Nanobody substitutions against a Bacteroidota RING-type domain-containing protein

Target sequence: MAEVRIACPKCDWEPDGKPYWSCTCGHVWNTFDTGGRCPACKKQWEWTQCVVHAGGCLAMSPHLDWYRGLDEWLEEEISKIEVIVETS

Starting nanobody: QVQLQESGGGLVQAGGSLRLSCAASGTDSFFIFMGWYRQAPGKERELVAGILLKIRTVYADSVKSRFTISRDNAKNTVYLQMNSLKPEDTAVYYCAAIRITEGLKRYWGQGTQVTVSS

Modelled complex:
């Protein structure tokens, strides 16, 4: 079974749903609810810093690299593509 | 609550083209996946095409080079351009979107019929 999860690319820390990230506009939110977009000012954050005081690290990584397990999920979805021929 | 609105289906002769659209409610929603599945009578629903993480496109082998998926991020909308249609493409096409923050909850559209006559 594919396990899609959110984890820091450097230290594997997994966010707990709390709003740790702040925008330059001052808004604080859980960046993974919006895929890196600030819901207040609409700025798209392409990089996401890990949270050292919550058990993570200081690394700043591309936001999309935090989404893990997608290759395995995709392989499972693709393997369903050719289900066809044997029906009456 | 997320709603997916599909449009663009219909009847077309083999070799023809159709363009499907799917718009999701809310511009701030993030979907790790948006795409299209199809289901022909008596068959299982299958992935046709999708966009993963807004940028990674995937296609079923049976539609590769004939179908093109694209995304309009400003509208949270995906499009499926279907060219060189074959009778085998006849099916109900369903838009799907997946949110990671809801335990990979998969949202489905109502489905739109595509019928390709020979």
């Amino acid at each position: 079974m594919a396990e899609v999860r959110i984890a820091c690319p450097k230290c594997d820390w997994e966010p707990d749903g709390k709003p740790y990230w702040s925008c330059t506009c001052g808004h604080v939110w859980n960046t993974f609810d919006t895929g890196g977009r600030c819901p207040a000012c609409k700025k798209q954050w392409e990089w996401t810093q890990c949270v050292v005081h919550a058990g993570g690290c200081l690394a700043m990584s591309p936001h999309l690299d935090w989404y893990r397990g997608l290759d395995e999920w995709l392989e499972e979805e693709i393997s369903k593509i050719e289900v066809i021929v044997e029906t009456s | 609550q997320v709603q997916l609105q599909e449009s663009g289906g219909g009847l077309v002769q083999a070799g023809g083209s159709l363009r499907l659209s799917c718009a999701a409610s809310g511009t701030d929603s993030f979907f790790i996946f948006m795409g299209w599945y199809r289901q022909a009578p008596g068959k299982e629903r299958e992935l046709v095409a999708g966009i993963l993480l807004k940028i990674r496109t995937v296609y079923a082998d049976s539609v590769k080079s004939r179908f093109t998926i694209s995304r309009d991020n400003a509208k949270n909308t995906v499009y499926l351009q279907m060219n060189s249609l074959k009778p085998e493409d006849t099916a109900v096409y369903y838009c799907a979107a997946i949110r990671i923050t809801e335990g990979l909850k998969r949202y489905w559209g109502q489905g739109t019929q595509v019928t390709v006559s020979s």

The site on this RING-type domain-containing protein combines a hydrophobic helical face (target Leu64, Leu70, Trp73, Leu74) with neighbouring loop residues (target Val4, Ile6, Pro39, Tyr67). Charged groups border it, including target Asp33, Arg37, Lys42, Asp71 and Glu77. The 118-residue binder engages it mainly through its three variable loops, CDR1, CDR2 and CDR3.

Every structure and binding effect described here is computed, not measured. Each design is built on and compared with the template, the best design up to that point. Residues belong to the binder unless marked as the target's, and numbering is sequential along each chain rather than by an antibody scheme.

Design 1. With glycine in place of Lys54 (CDR2), leucine in place of Ile100 and threonine in place of Glu102 (both CDR3), predicted affinity increases. The binder shifts, and Leu100 keeps target Val4 and Ile6 while exchanging target Tyr67 for Arg5. Lys54 only grazed the target, and neither Gly54 nor Thr102 touches it steadily. The leucine may fit better, but its share of the gain is not isolated. This becomes the template.

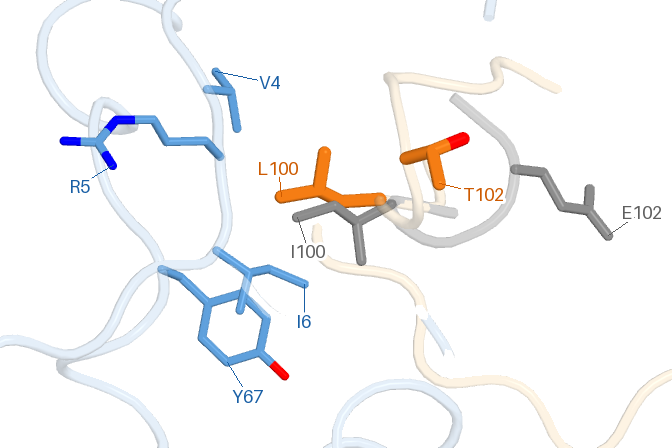
Leucine at 100 and threonine at 102 near target Val4, Arg5, Ile6 and Tyr67, with old side chains gray, new ones orange and target residues blue. Each close-up shows one of several predicted models, with close polar atoms joined by dashes; only those that persist from model to model count as bonds in the text.

Design 2. Lysine in place of Ser29 (CDR1), valine in place of Leu100 and proline in place of Arg106 (CDR3) are predicted to weaken binding sharply. Val100 retains the leucine's partners, and Lys29 makes no steady contact. Proline gives up the salt bridge to target Glu77 and may also distort the backbone. In the shifted complex, Phe30 and Leu53 both leave target Tyr67.

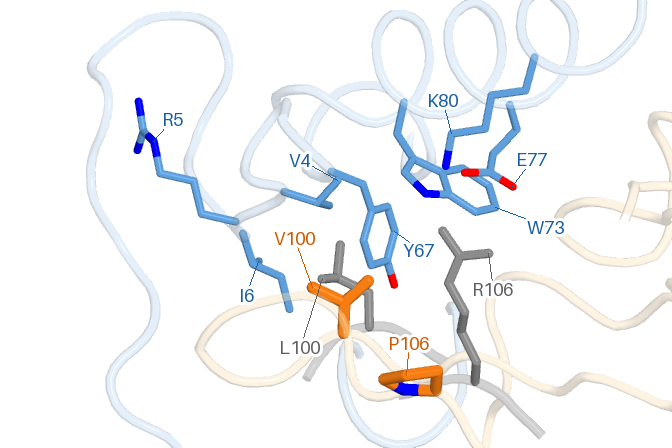
Valine at 100 and proline at 106, with target Val4, Ile6, Glu77 and Lys80.

Design 3. This design has arginine in place of Phe30 (CDR1) and glutamate in place of Arg106. Predicted affinity decreases greatly, and no reliable binding arrangement emerges. In the template, Phe30 lies against target Thr34, Gly35 and Tyr67, a surface probably ill suited to a charge. Glutamate could also repel target Glu77, the arginine's former partner.

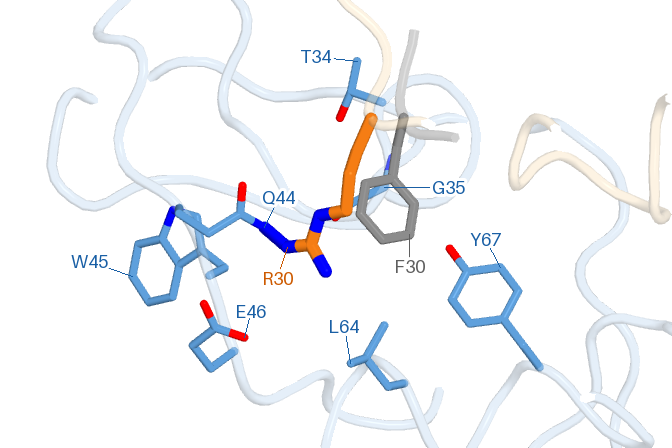
Arginine at 30, with target Thr34, Gly35 and Tyr67.

Design 4. Isoleucine in place of Phe33 (CDR1) and leucine in place of Lys105 (CDR3) lower predicted affinity. Position 105 has no steady contact with either side chain. Ile33 still meets target Trp73, but the binder moves, separating Phe30 from target Tyr67 and Leu52 from target Trp73. A flat phenyl ring may support this arrangement better than a branched chain.

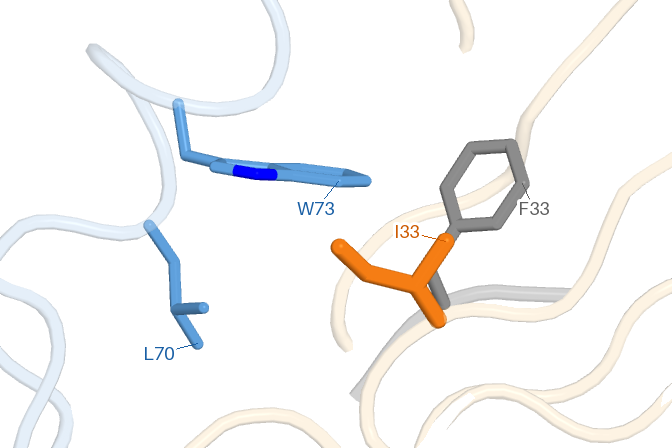
Isoleucine at 33 beside target Leu70 and Trp73.

Design 5. Putting tyrosine in place of Arg56 (CDR2) and phenylalanine in place of Leu104 (CDR3) is predicted to weaken binding substantially. Both rings find hydrophobic partners: Tyr56 reaches target Leu64, and Phe104 adds target Trp73. However, the salt bridge from Arg56 to target Asp71 disappears, as does the backbone hydrogen bond between Phe30 and target Asp33. The added packing apparently cannot compensate.

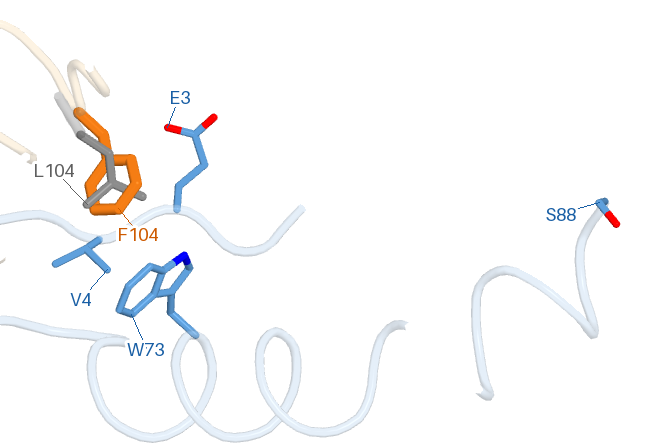
Phenylalanine at 104 near target Val4 and Trp73.

Design 6. With leucine in place of Ile32 (CDR1), methionine in place of Leu53 (CDR2) and valine in place of Leu104, predicted affinity drops steeply. The binder cannot be placed with confidence. Ile32 and Leu53 had shared target Tyr67, while Leu104 covered target Val4. All the replacements are hydrophobic, which suggests that shape also matters.

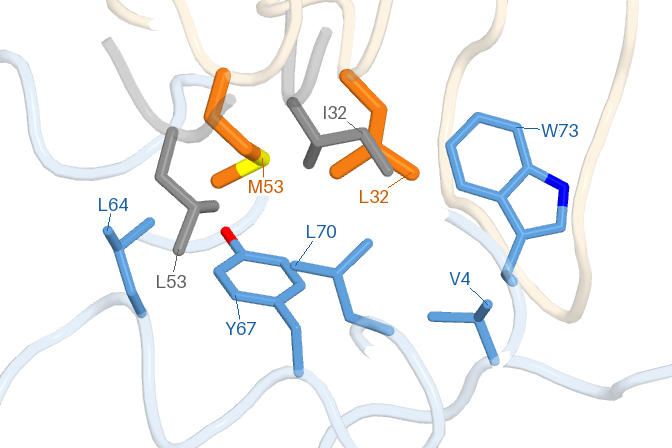
Methionine at 53 and leucine at 32, with target Leu64, Tyr67 and Leu70.

Design 7. Tyrosine in place of Leu100, valine in place of Leu104 and glutamate in place of Arg106 are predicted to weaken binding. Tyr100 keeps target Ile6 but loses target Val4 and Arg5, whereas Val104 stays on target Val4. Glu106 cannot pair with target Glu77 and only brushes target Met1. Thinner packing and the missing salt bridge are both plausible causes.

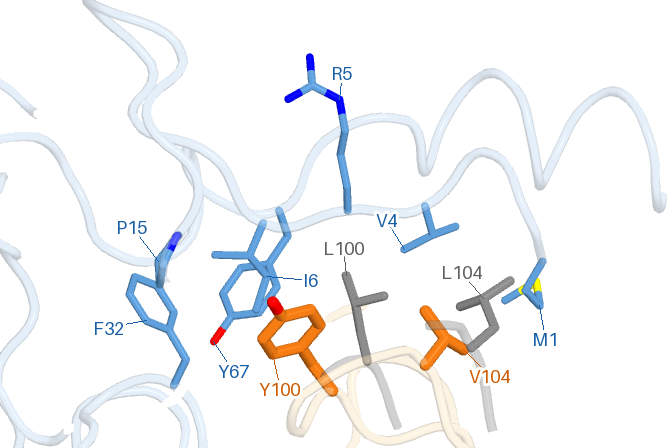
Tyrosine at 100 and valine at 104, with target Val4, Arg5 and Ile6.

Design 8. Here the substitutions are alanine in place of Ile55 (CDR2) and threonine in place of Leu104, and predicted affinity decreases markedly. Alanine no longer reaches target Leu64, and the shorter, more polar threonine scarcely meets target Val4. Leu52 and Leu53 also lose contacts on the helical face. Less buried hydrophobic surface is a likely explanation.

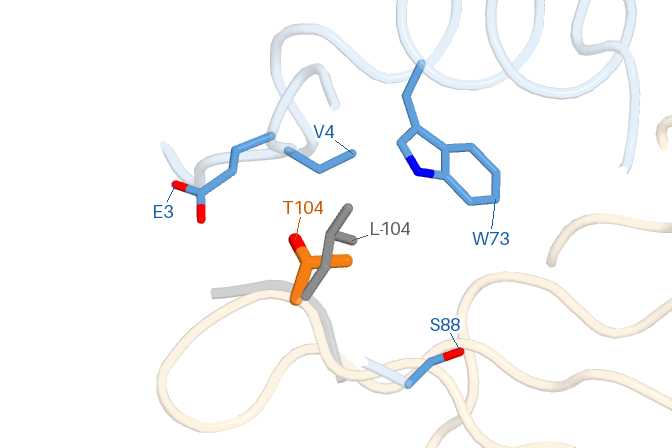
Threonine at 104 near target Val4 and Trp73.

Design 9. Tryptophan in place of Phe33, phenylalanine in place of Leu53 and methionine in place of Ile98 (CDR3) bring a large decrease in predicted affinity. Each position keeps its partners, and Trp33 adds target Leu74. The losses fall on neighbours: Phe30 and Ile32 leave target Tyr67, and Leu52 leaves target Trp73. The larger rings may crowd them out.

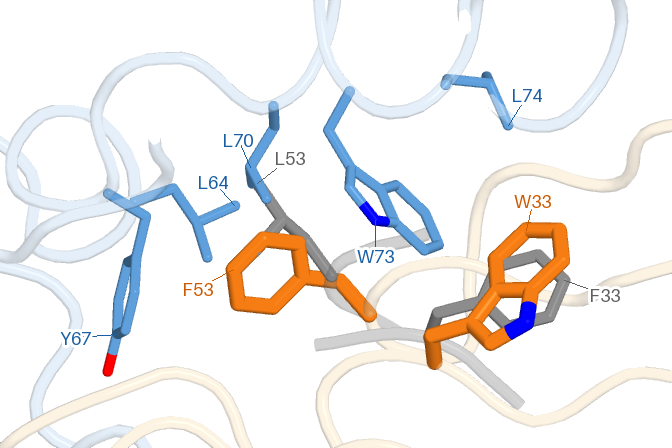
Phenylalanine at 53 and tryptophan at 33, with target Tyr67, Leu70, Trp73 and Leu74.

Design 10. With asparagine in place of Asp28 (CDR1) and arginine in place of Phe33, binding is predicted to weaken greatly. No dependable complex is obtained. Neutral asparagine cannot reproduce the template's salt bridge to target Arg37, and arginine puts a charge where a phenyl ring met target Trp73. Their separate effects are unknown.

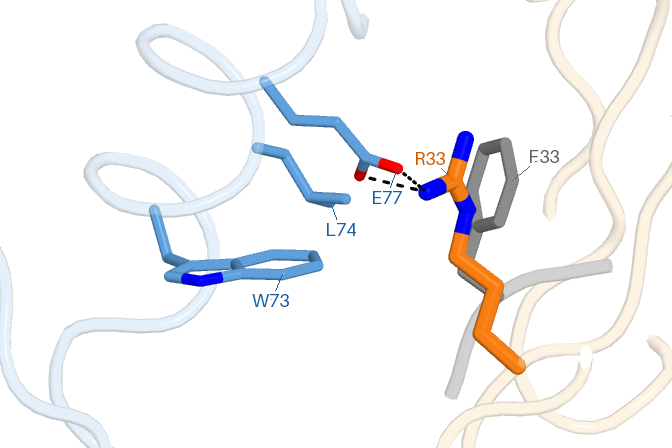
Arginine at 33, with target Trp73, Leu74 and Glu77.

Design 11. Isoleucine in place of Ser29 and arginine in place of Met34, both in CDR1, are predicted to strengthen binding. Position 29 only skims target Asp33 before and after, and position 34 has no steady contact in either form. The contacts do not explain the gain. Both substitutions join the template.

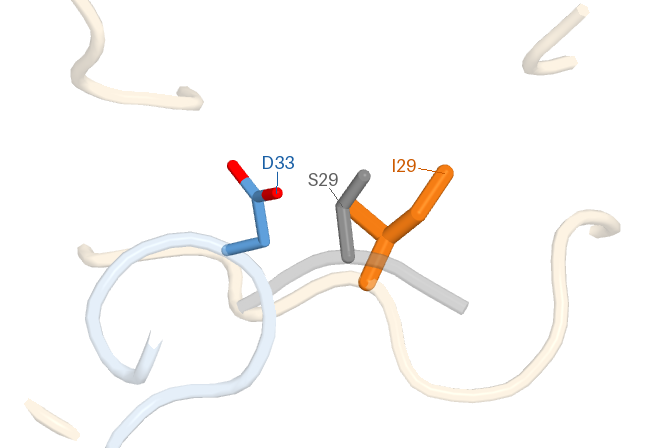
Isoleucine at 29 beside target Asp33.

Design 12. Given arginine in place of Asp28, leucine in place of Ile32 and asparagine in place of Arg56, predicted affinity falls considerably. In the current template Asp28 pairs with target Lys42, which arginine would tend to repel, and Arg28 makes no steady contact. Asn56 forfeits the salt bridge to target Asp71. Leu32 gains target Leu70, but Phe30 loses its backbone hydrogen bond and its contact with target Tyr67.

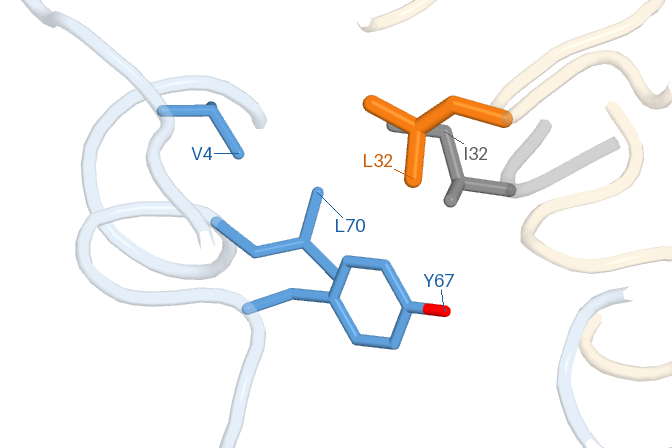
Leucine at 32 near target Tyr67 and Leu70.

Design 13. Glutamine in place of Phe30 and serine in place of Arg99 (CDR3) are predicted to weaken binding severely. Both original residues held target Asp33, Phe30 through its backbone and Arg99 through a salt bridge. Gln30 makes only glancing contact, Ser99 has no steady partner, and the binder shifts. Together the substitutions seem to release this edge of the site.

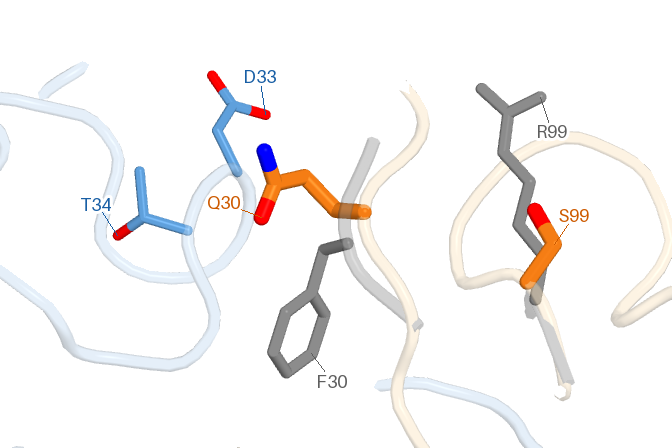
Glutamine at 30 and serine at 99 near target Asp33 and Thr34, with the old binder overlaid on the new position.

Design 14. The design with histidine in place of Phe30 and isoleucine in place of Leu52 (CDR2) has much lower predicted affinity. Its position on the target is unresolved. Histidine is smaller and more polar than phenylalanine, and isoleucine branches closer to the backbone than the leucine that rested on target Leu70 and Trp73. Either could disturb the fit.

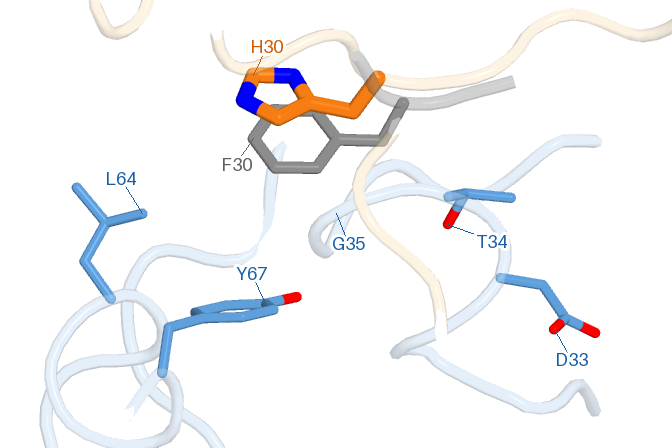
Histidine at 30, with target Asp33, Thr34, Gly35 and Tyr67.

Design 15. With phenylalanine in place of both Asp28 and Ile98, predicted affinity increases. Phe28 gives up the salt bridge but packs against target Arg37, Pro39 and Lys42, probably using the proline ring and the hydrocarbon stems of the basic residues. Phe98 stays on target Trp73, offering an aromatic face to the indole. Either or both may supply the gain, and the pair enters the template.

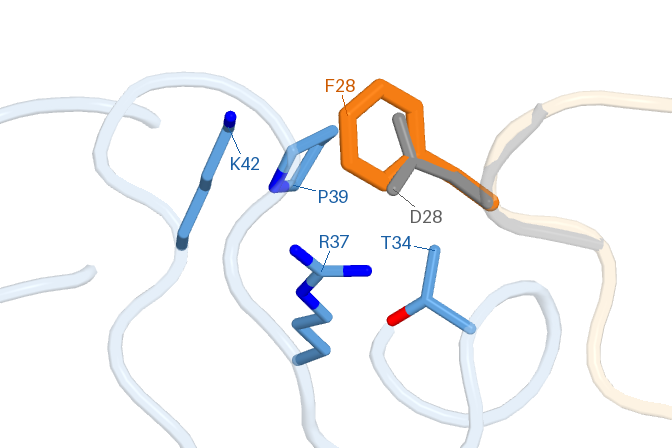
Phenylalanine at 28, with target Arg37, Pro39 and Lys42.

Design 16. Tyrosine in place of Leu53 and phenylalanine in place of Leu100 reduce predicted affinity sharply. Tyr53 loses target Tyr67, while Phe100 leaves target Arg5 and Ile6 for Leu70. Leu52 and Leu104 also come off target Trp73 and Val4, respectively. Rigid rings seem to fit these spaces less well than leucine.

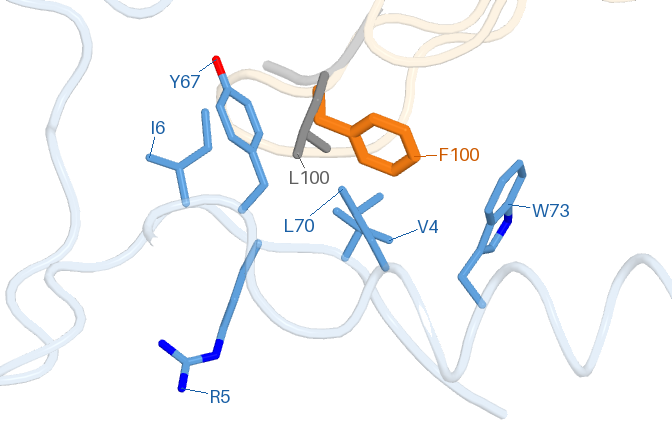
Phenylalanine at 100, with target Val4, Arg5, Ile6 and Leu70.

Design 17. The substitutions are tyrosine in place of Leu53, leucine in place of Val58 (CDR2) and methionine in place of Phe98. Binding is predicted to weaken a great deal. Leu58 and Met98 keep target Leu74 and Trp73, respectively, but the binder shifts and Tyr53 retains only target Leu70. As in designs 9 and 16, a ring at 53 coincides with Leu52 leaving target Trp73, suggesting crowding.

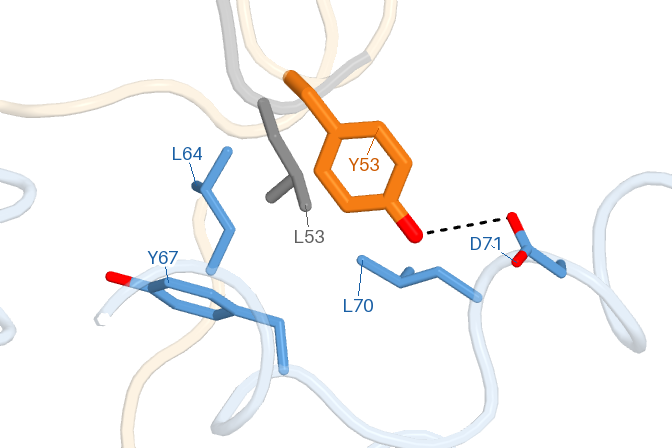
Tyrosine at 53, with target Leu64, Tyr67 and Leu70.

Design 18. With tyrosine in place of Phe28, serine in place of Phe33 and tyrosine in place of Arg99, predicted affinity decreases heavily. Tyr28 abandons the patch around target Pro39 for target Thr34. Ser33 still touches target Trp73 but offers little surface, and Tyr99 turns the salt bridge with target Asp33 into a hydrogen bond. Each change could contribute.

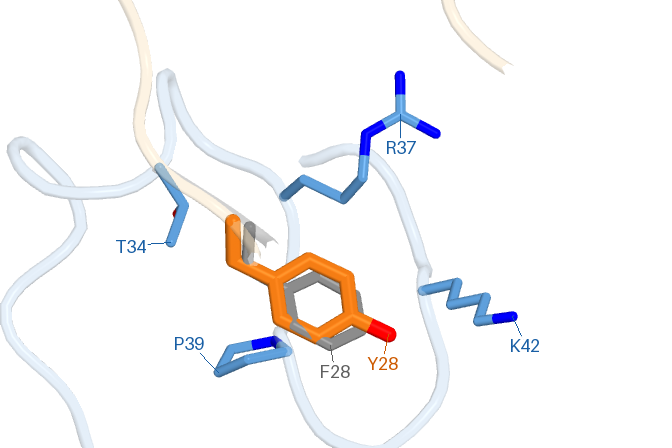
Tyrosine at 28, with target Thr34, Arg37, Pro39 and Lys42.

Design 19. Histidine in place of Phe30 and tryptophan in place of Phe33 are predicted to weaken binding substantially. His30 preserves the phenylalanine's contacts and Trp33 adds target Leu74, yet the distant salt bridge between Arg106 and target Glu77 breaks. That loss and the greater polarity of histidine may contribute, though the local contacts alone do not explain the drop.

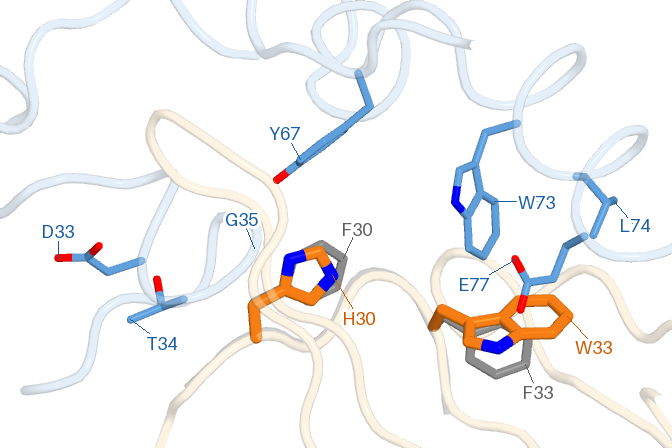
Histidine at 30 and tryptophan at 33, with target Thr34, Tyr67, Trp73 and Leu74.

Design 15 is the best overall, with a confidently modelled interface and much higher predicted affinity than the starting nanobody. It carries Phe28, Ile29, Arg34, Gly54, Phe98, Leu100 and Thr102.

Final sequence: QVQLQESGGGLVQAGGSLRLSCAASGTFIFFIFRGWYRQAPGKERELVAGILLGIRTVYADSVKSRFTISRDNAKNTVYLQMNSLKPEDTAVYYCAAFRLTTGLKRYWGQGTQVTVSS

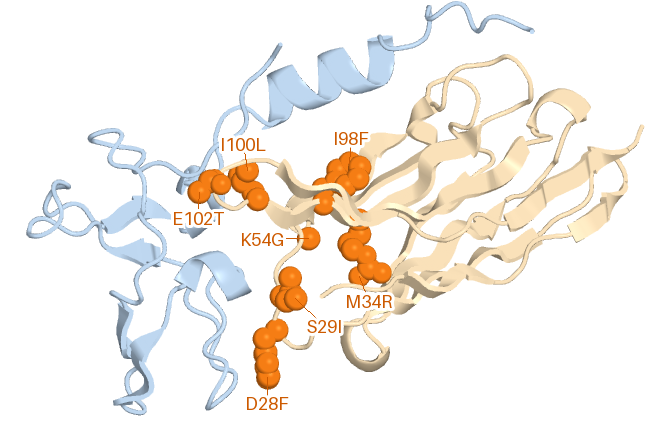
The final complex, with the target pale blue, the binder pale orange and side chains that differ from the start as orange spheres.

Because substitutions are always made in groups, preferences at single positions are inferences. The predictions favor a closely fitted hydrophobic centre. Phenylalanine suits position 28 against target Pro39 and its basic neighbours, position 30 against target Thr34, Gly35 and Tyr67, and positions 33 and 98 against target Trp73. Medium-sized aliphatic residues fill the rest: Ile32, Leu52, Leu53 and Val58 on target Tyr67 and the helical face, and Leu100 and Leu104 around target Val4.

At the rim, the predictions favor arginines at 56, 99 and 106, paired with target Asp71, Asp33 and Glu77, respectively. The best design also keeps the hydrogen bonds from framework Tyr37 to target Glu77 and from the Phe30 backbone to target Asp33. The changes to avoid, on these predictions, are removing those arginines, putting polar or charged residues at 30 or 33, enlarging 33 to tryptophan, placing rings at 53 or 100, and shortening 104.